Designing a minibinder for Vibrio PilT

The target is the Vibrio twitching motility protein PilT, possibly just one domain of it.

Target sequence: MNTAQDELMGFVIMAKSEAVFRNSPTYLHFRDLANVNPDERCIVLSLSDSITDCTTNVIYTLHGRVFDGLTLEQTYPQNVIEIDPVSGWPSLSHSTFDGESNSELFKLFAEADQKVAFKMHITGRVSFCGIGGNWYGVHTCE

Starting sequence of the 69-residue binder: DKEEQKIVDYILKNYPIAREYRDIDGNLNEIYLISEDAYLHVRIDKDDPSRKTYLLFDDNGKLVFKLEQ

The site spans the target's helical residues from Gly10 to Arg22, with neighbouring strand and loop residues including Ile59, Tyr60, Ser87, Trp89, Thr123 and Arg125. Every structure and binding effect described here is computed, not measured. Each step changes the binder's parent sequence, the best so far, and only a higher-ranking variant replaces it.

Q: What does p.Tyr21Leu/p.Asp23Ile do to the starting design?

A: It ranks lower. Both first-strand residues leave target Tyr60 as the pose shifts. Leu21 trades target Met14 for Asp6 and Met9, while Ile23 settles against Glu7, Gly10 and Met14. Binder Tyr39 loses its hydrogen bond to target Ser17, and the new contacts apparently do not compensate.

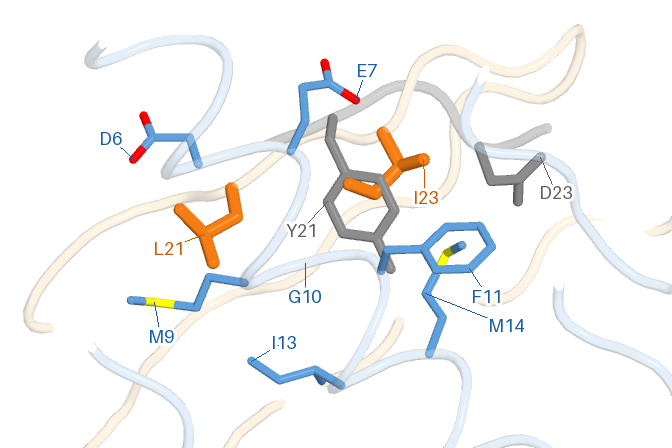
p.Tyr21Leu/p.Asp23Ile near target Asp6, Gly10 and Met14, with the old binder overlaid on the new pose; in close-ups, old side chains are gray, new ones orange and target residues blue. Dashes in these pictures mark polar contacts in a single prediction; the text counts only contacts that most of the models share.

Q: How does p.Phe57Trp/p.Leu63Glu compare?

A: It ranks far lower, with no reliable pose. Phe57, on the fourth strand, only grazed the target, while loop residue Leu63 packed against target Val20. A bulkier ring or a charge beside that valine could be responsible.

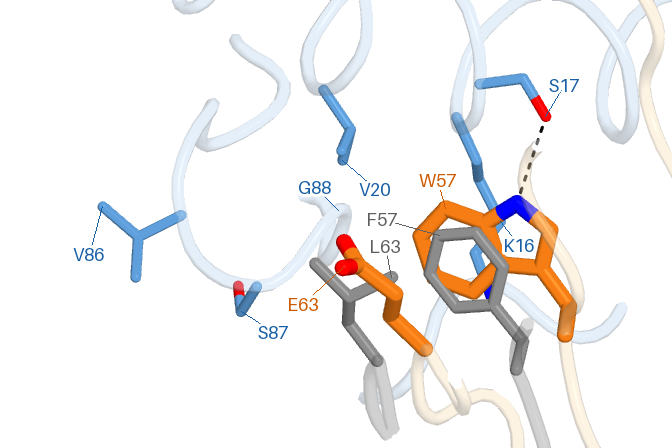
p.Phe57Trp/p.Leu63Glu beside target Ser17, Val20 and Ser87.

Q: What follows from p.Arg19Gln/p.Asp37Glu?

A: The pair is predicted to boost binding and is carried forward. On the first strand, Gln19 gives up arginine's salt bridge and backbone hydrogen bond with target Asp6, but keeps packing on Gly10 and bonds to its backbone. Loop residue Glu37 retains the salt bridge to target Arg125 and, being longer, also hydrogen-bonds to Thr123. Either change could supply the gain.

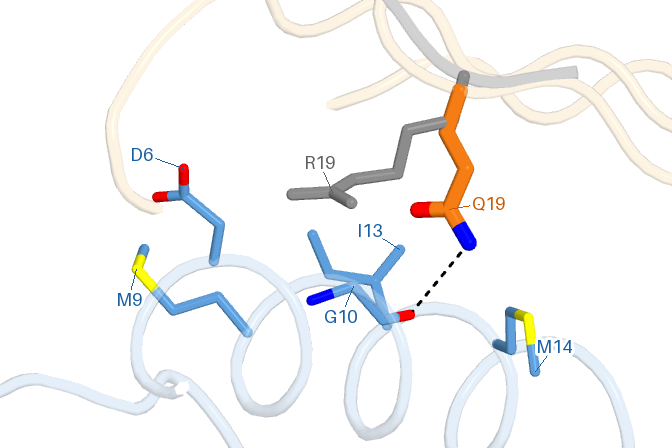
p.Arg19Gln near target Asp6 and Gly10.

Q: What happens with p.Glu37Asp/p.Phe57Tyr?

A: The variant ranks much lower and cannot be placed confidently. Shortening residue 37 may cost the bond to target Thr123. However, the starting design docked with aspartate, so the hydroxyl added to Phe57, which lay against target Lys16, is also suspect.

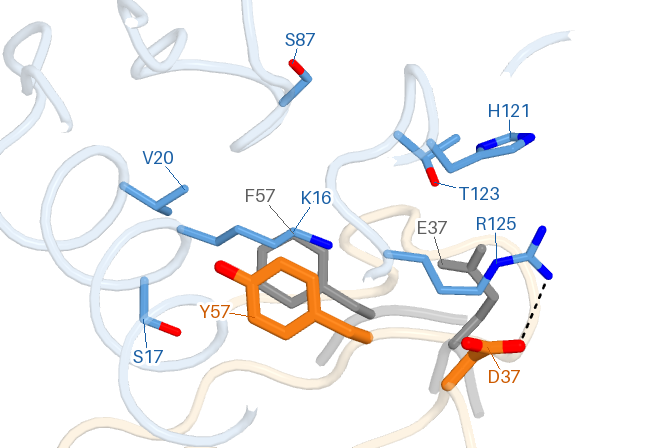
p.Glu37Asp/p.Phe57Tyr with target Lys16, Thr123 and Arg125.

Q: Where does p.Tyr21Leu/p.Asn29His rank?

A: Far below the parent sequence, without a dependable pose. Leucine removes the ring that rested on target Met14 and Tyr60, while histidine enlarges a second-strand residue that scarcely reached target Phe21.

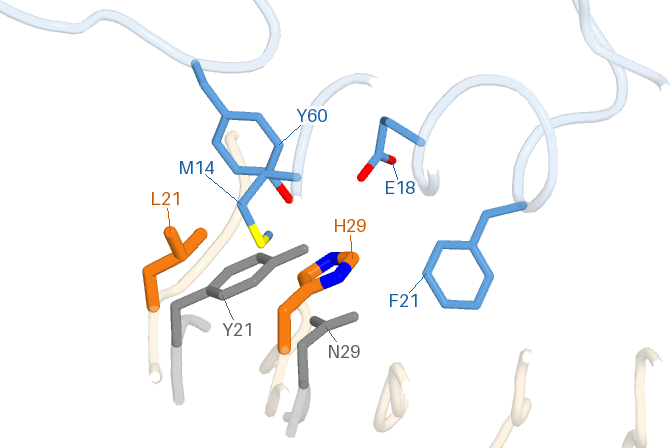
p.Tyr21Leu/p.Asn29His near target Met14, Phe21 and Tyr60.

Q: And p.Tyr21Leu/p.Asn29Met?

A: This also ranks far lower, and its pose is uncertain. A flexible, nonpolar residue 29 offers no rescue. The recurring Leu21 suggests that the binder's tyrosine matters, though it is never changed alone.

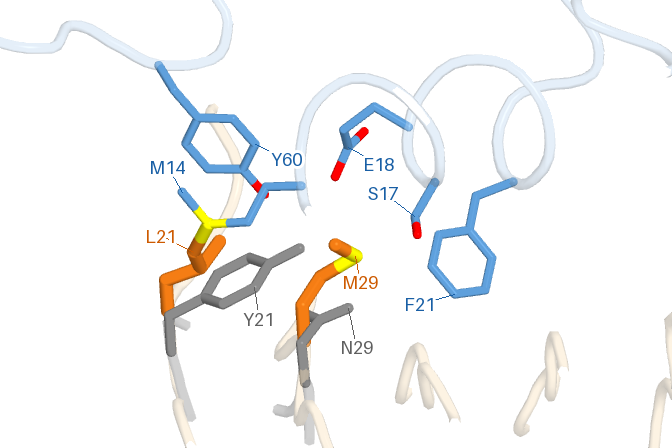
p.Tyr21Leu/p.Asn29Met near target Met14, Glu18, Phe21 and Tyr60.

Q: What is the effect of p.Thr53Ile/p.Leu63Ala?

A: The design ranks higher and becomes the parent sequence. Fourth-strand Ile53 keeps threonine's contact with target Phe21, offering the ring a more nonpolar partner. Ala63 still touches target Val20 and gains a backbone-to-backbone hydrogen bond with Ser87, perhaps because a smaller side chain lets the loop approach. Binder Glu36 also gains a salt bridge to target Arg125.

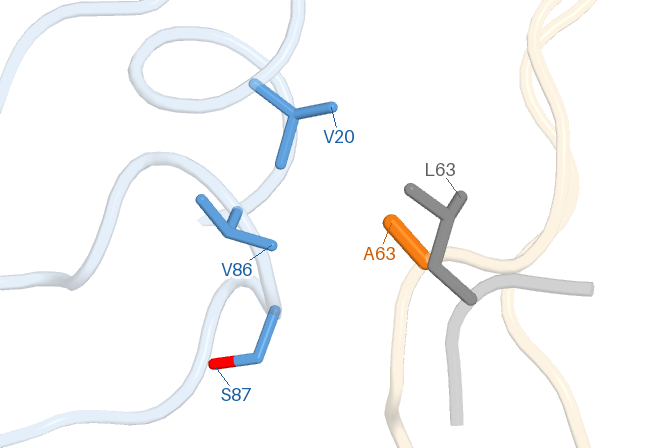
p.Leu63Ala beside target Val20, Val86 and Ser87.

Q: How does p.Tyr21Phe/p.Leu33Lys fare?

A: It is predicted to diminish binding. The new phenylalanine holds target Met14 but loses Tyr60. Second-strand Leu33 only brushed target Ile13, and lysine finds no stable partner. Binder Gln19 also lets go of target Gly10, which may outweigh a new bond from binder Lys66 to the backbone of target Phe21.

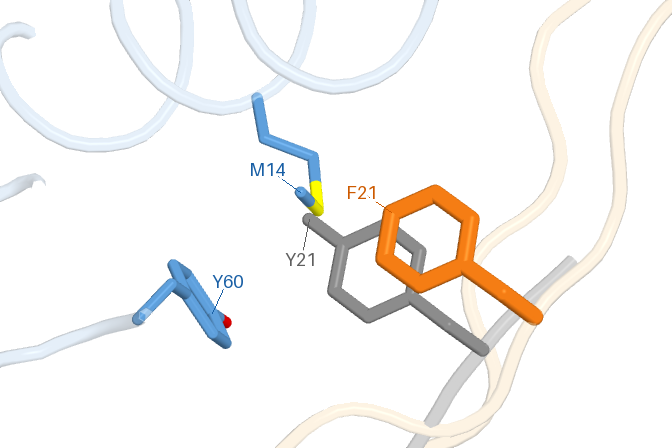
p.Tyr21Phe with target Met14 and Tyr60.

Q: What comes of p.Ile24Thr/p.Leu55Phe?

A: It ranks far lower, with no convincing pose. Loop residue Ile24 lay lightly against target Arg22, Ile59 and Tyr60. Fourth-strand Leu55 packed on target Ser17, Val20 and Phe21, where a rigid ring may not fit.

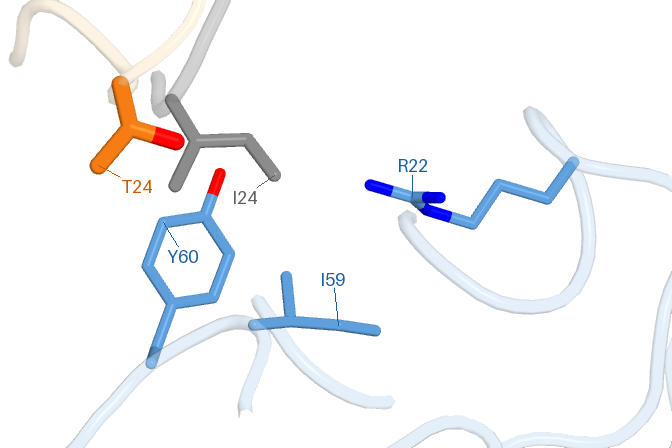
p.Ile24Thr overlaid on the earlier design's pose, near target Arg22, Ile59 and Tyr60.

Q: What about p.Ile31Phe/p.His41Leu?

A: The ranking falls sharply, and no reliable pose emerges. Second-strand Ile31 packed on target Ile13, where phenylalanine may be too bulky. Third-strand His41 touched target Phe21 and hydrogen-bonded to Ser17, a bond that leucine's side chain cannot make.

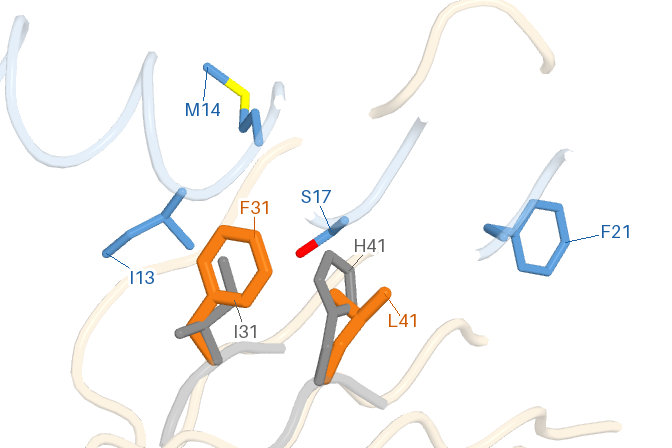
p.Ile31Phe/p.His41Leu with target Ile13, Ser17 and Phe21.

Q: How does p.Phe57Leu/p.Ala63Glu perform?

A: It ranks much lower and has no trustworthy placement. Phe57 covered target Lys16, Ser17 and Val20, while Ala63 sat against Val20 and bonded to Ser87. Losing the ring or crowding the loop with a charge could explain this.

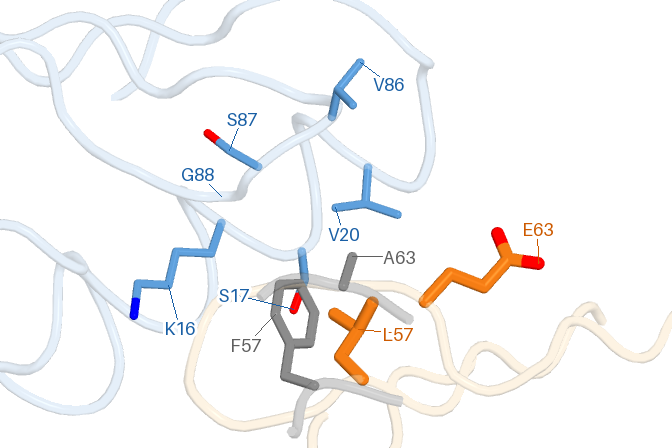
p.Phe57Leu/p.Ala63Glu near target Lys16, Val20 and Ser87.

Q: What does p.Glu37Asp/p.Ala63Leu do?

A: Restoring these starting residues is predicted to diminish binding greatly. Asp37 keeps target Arg125 but loses Thr123, and Leu63 keeps target Val20 but loses the Ser87 bond. The binder's Glu36 salt bridge and Asn60 backbone bond to target Trp89 also disappear. This supports the value of Glu37 and Ala63 without separating them.

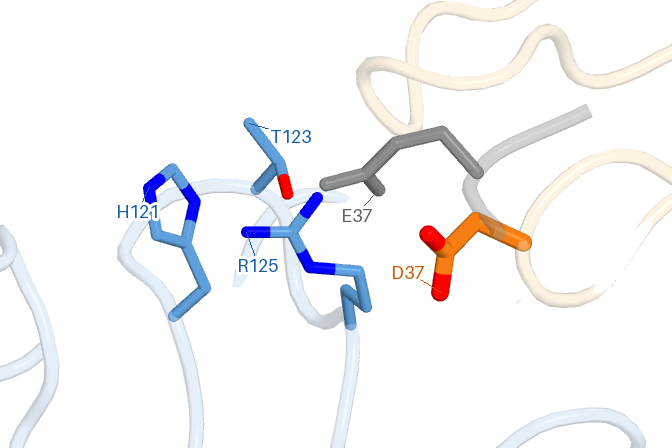
p.Glu37Asp with target His121, Thr123 and Arg125.

Q: Where does p.Ile31Val/p.His41Asn land?

A: It ranks higher, so both changes are kept. Val31 still packs on target Ile13, and Asn41 preserves the Ser17 hydrogen bond and Phe21 contact. Binder Lys66 now bonds to the backbone of target Val20 and packs on Phe21, although binder Tyr21 loses target Tyr60. Smaller side chains may let the sheet settle more comfortably.

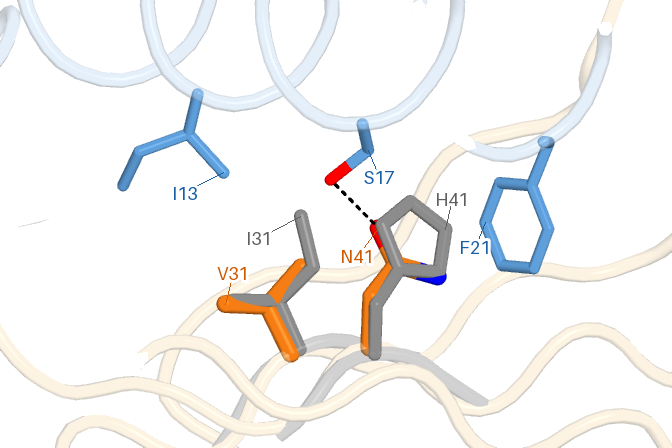
p.Ile31Val/p.His41Asn beside target Ile13, Ser17 and Phe21.

Q: What results from p.Gln19Arg/p.Leu55Phe?

A: A far lower ranking, with the pose unresolved. Arginine replaces the glutamine bonded to target Gly10, but it was tolerated in the starting design. Phe55 again accompanies a large drop, suggesting crowding against target Ser17, Val20 and Phe21.

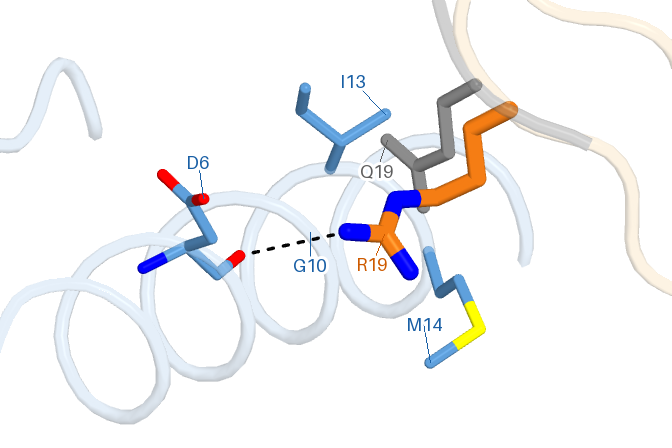
p.Gln19Arg near target Asp6, Gly10 and Met14.

Q: How does p.Ile53Trp/p.Gly61Phe compare?

A: Predicted binding is greatly diminished. Despite its size, Trp53 hardly reaches target Phe21, against which isoleucine packed. Gly61 made backbone hydrogen bonds to target Lys16 and Trp89, whereas Phe61 has no lasting contact, perhaps because the loop needs glycine's flexibility. Binder Glu37 also loses target Thr123.

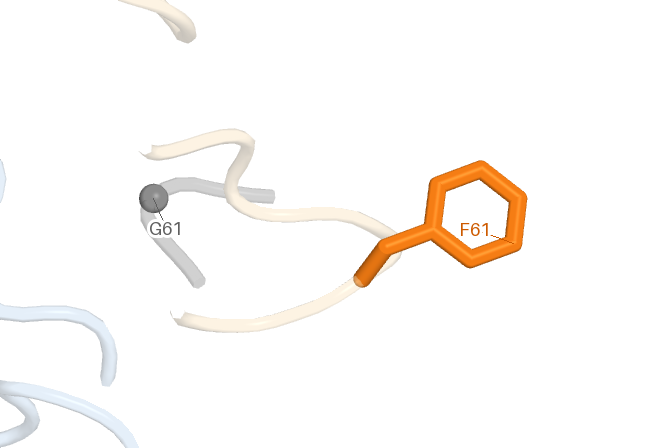
p.Gly61Phe with the old binder overlaid on the new pose and no target residue close enough to draw.

Q: What happens with p.Asp23Glu/p.Lys62Gln?

A: It ranks far lower. Asp23 grazed target Glu18 and Tyr60, and Glu23 grazes only Tyr60. Loop residue 62 moves from target Ser87 to Trp89, and binder Ile24 loses target Ile59. These modest shifts do not explain so large a drop.

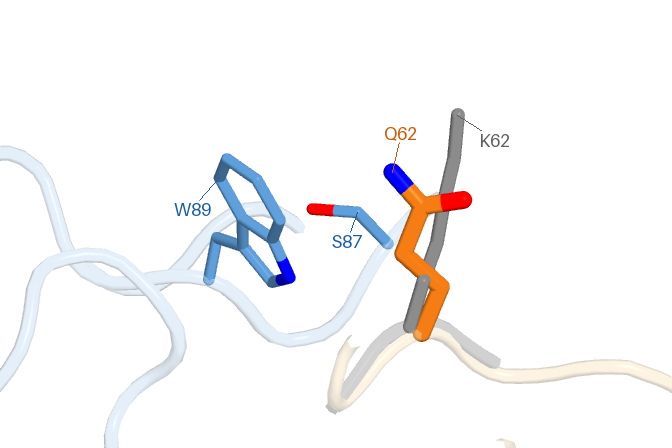
p.Lys62Gln with target Ser87 and Trp89.

The best design carries p.Arg19Gln/p.Ile31Val/p.Asp37Glu/p.His41Asn/p.Thr53Ile/p.Leu63Ala. It ranks far higher than the start and has a confidently predicted interface.

Final sequence: DKEEQKIVDYILKNYPIAQEYRDIDGNLNEVYLISEEAYLNVRIDKDDPSRKIYLLFDDNGKAVFKLEQ

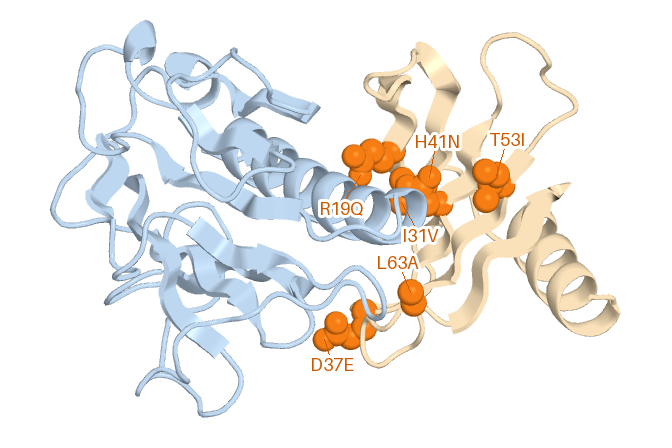
The final complex, with the target pale blue, the binder pale orange and side chains that differ from the start as orange spheres.

Because changes came in pairs, individual preferences are inferences. Against the target's helical face, the predictions favor compact nonpolar side chains: binder Val31 on Ile13, Ile53 on Phe21, and Leu55 across Ser17, Val20 and Phe21. They also favor keeping the binder's Tyr21 on target Met14 and its Phe57 over target Lys16 and Val20.

Polar groups complete the modelled interface. Binder Tyr39 and Asn41 hydrogen-bond to target Ser17, Gln19 bonds to the target backbone at Gly10, and Arg43 pairs with target Glu18. Binder Glu36 and Glu37 meet target Arg125, with Glu37 also reaching Thr123. Small residues at binder positions 61 and 63 appear to suit backbone bonding to target Lys16, Trp89 and Ser87.

The predictions argue against large rings at binder positions 31, 53, 55 and 61, leucine or glutamate at 63, a shorter acid at 37, and a side chain at 41 that cannot hydrogen-bond.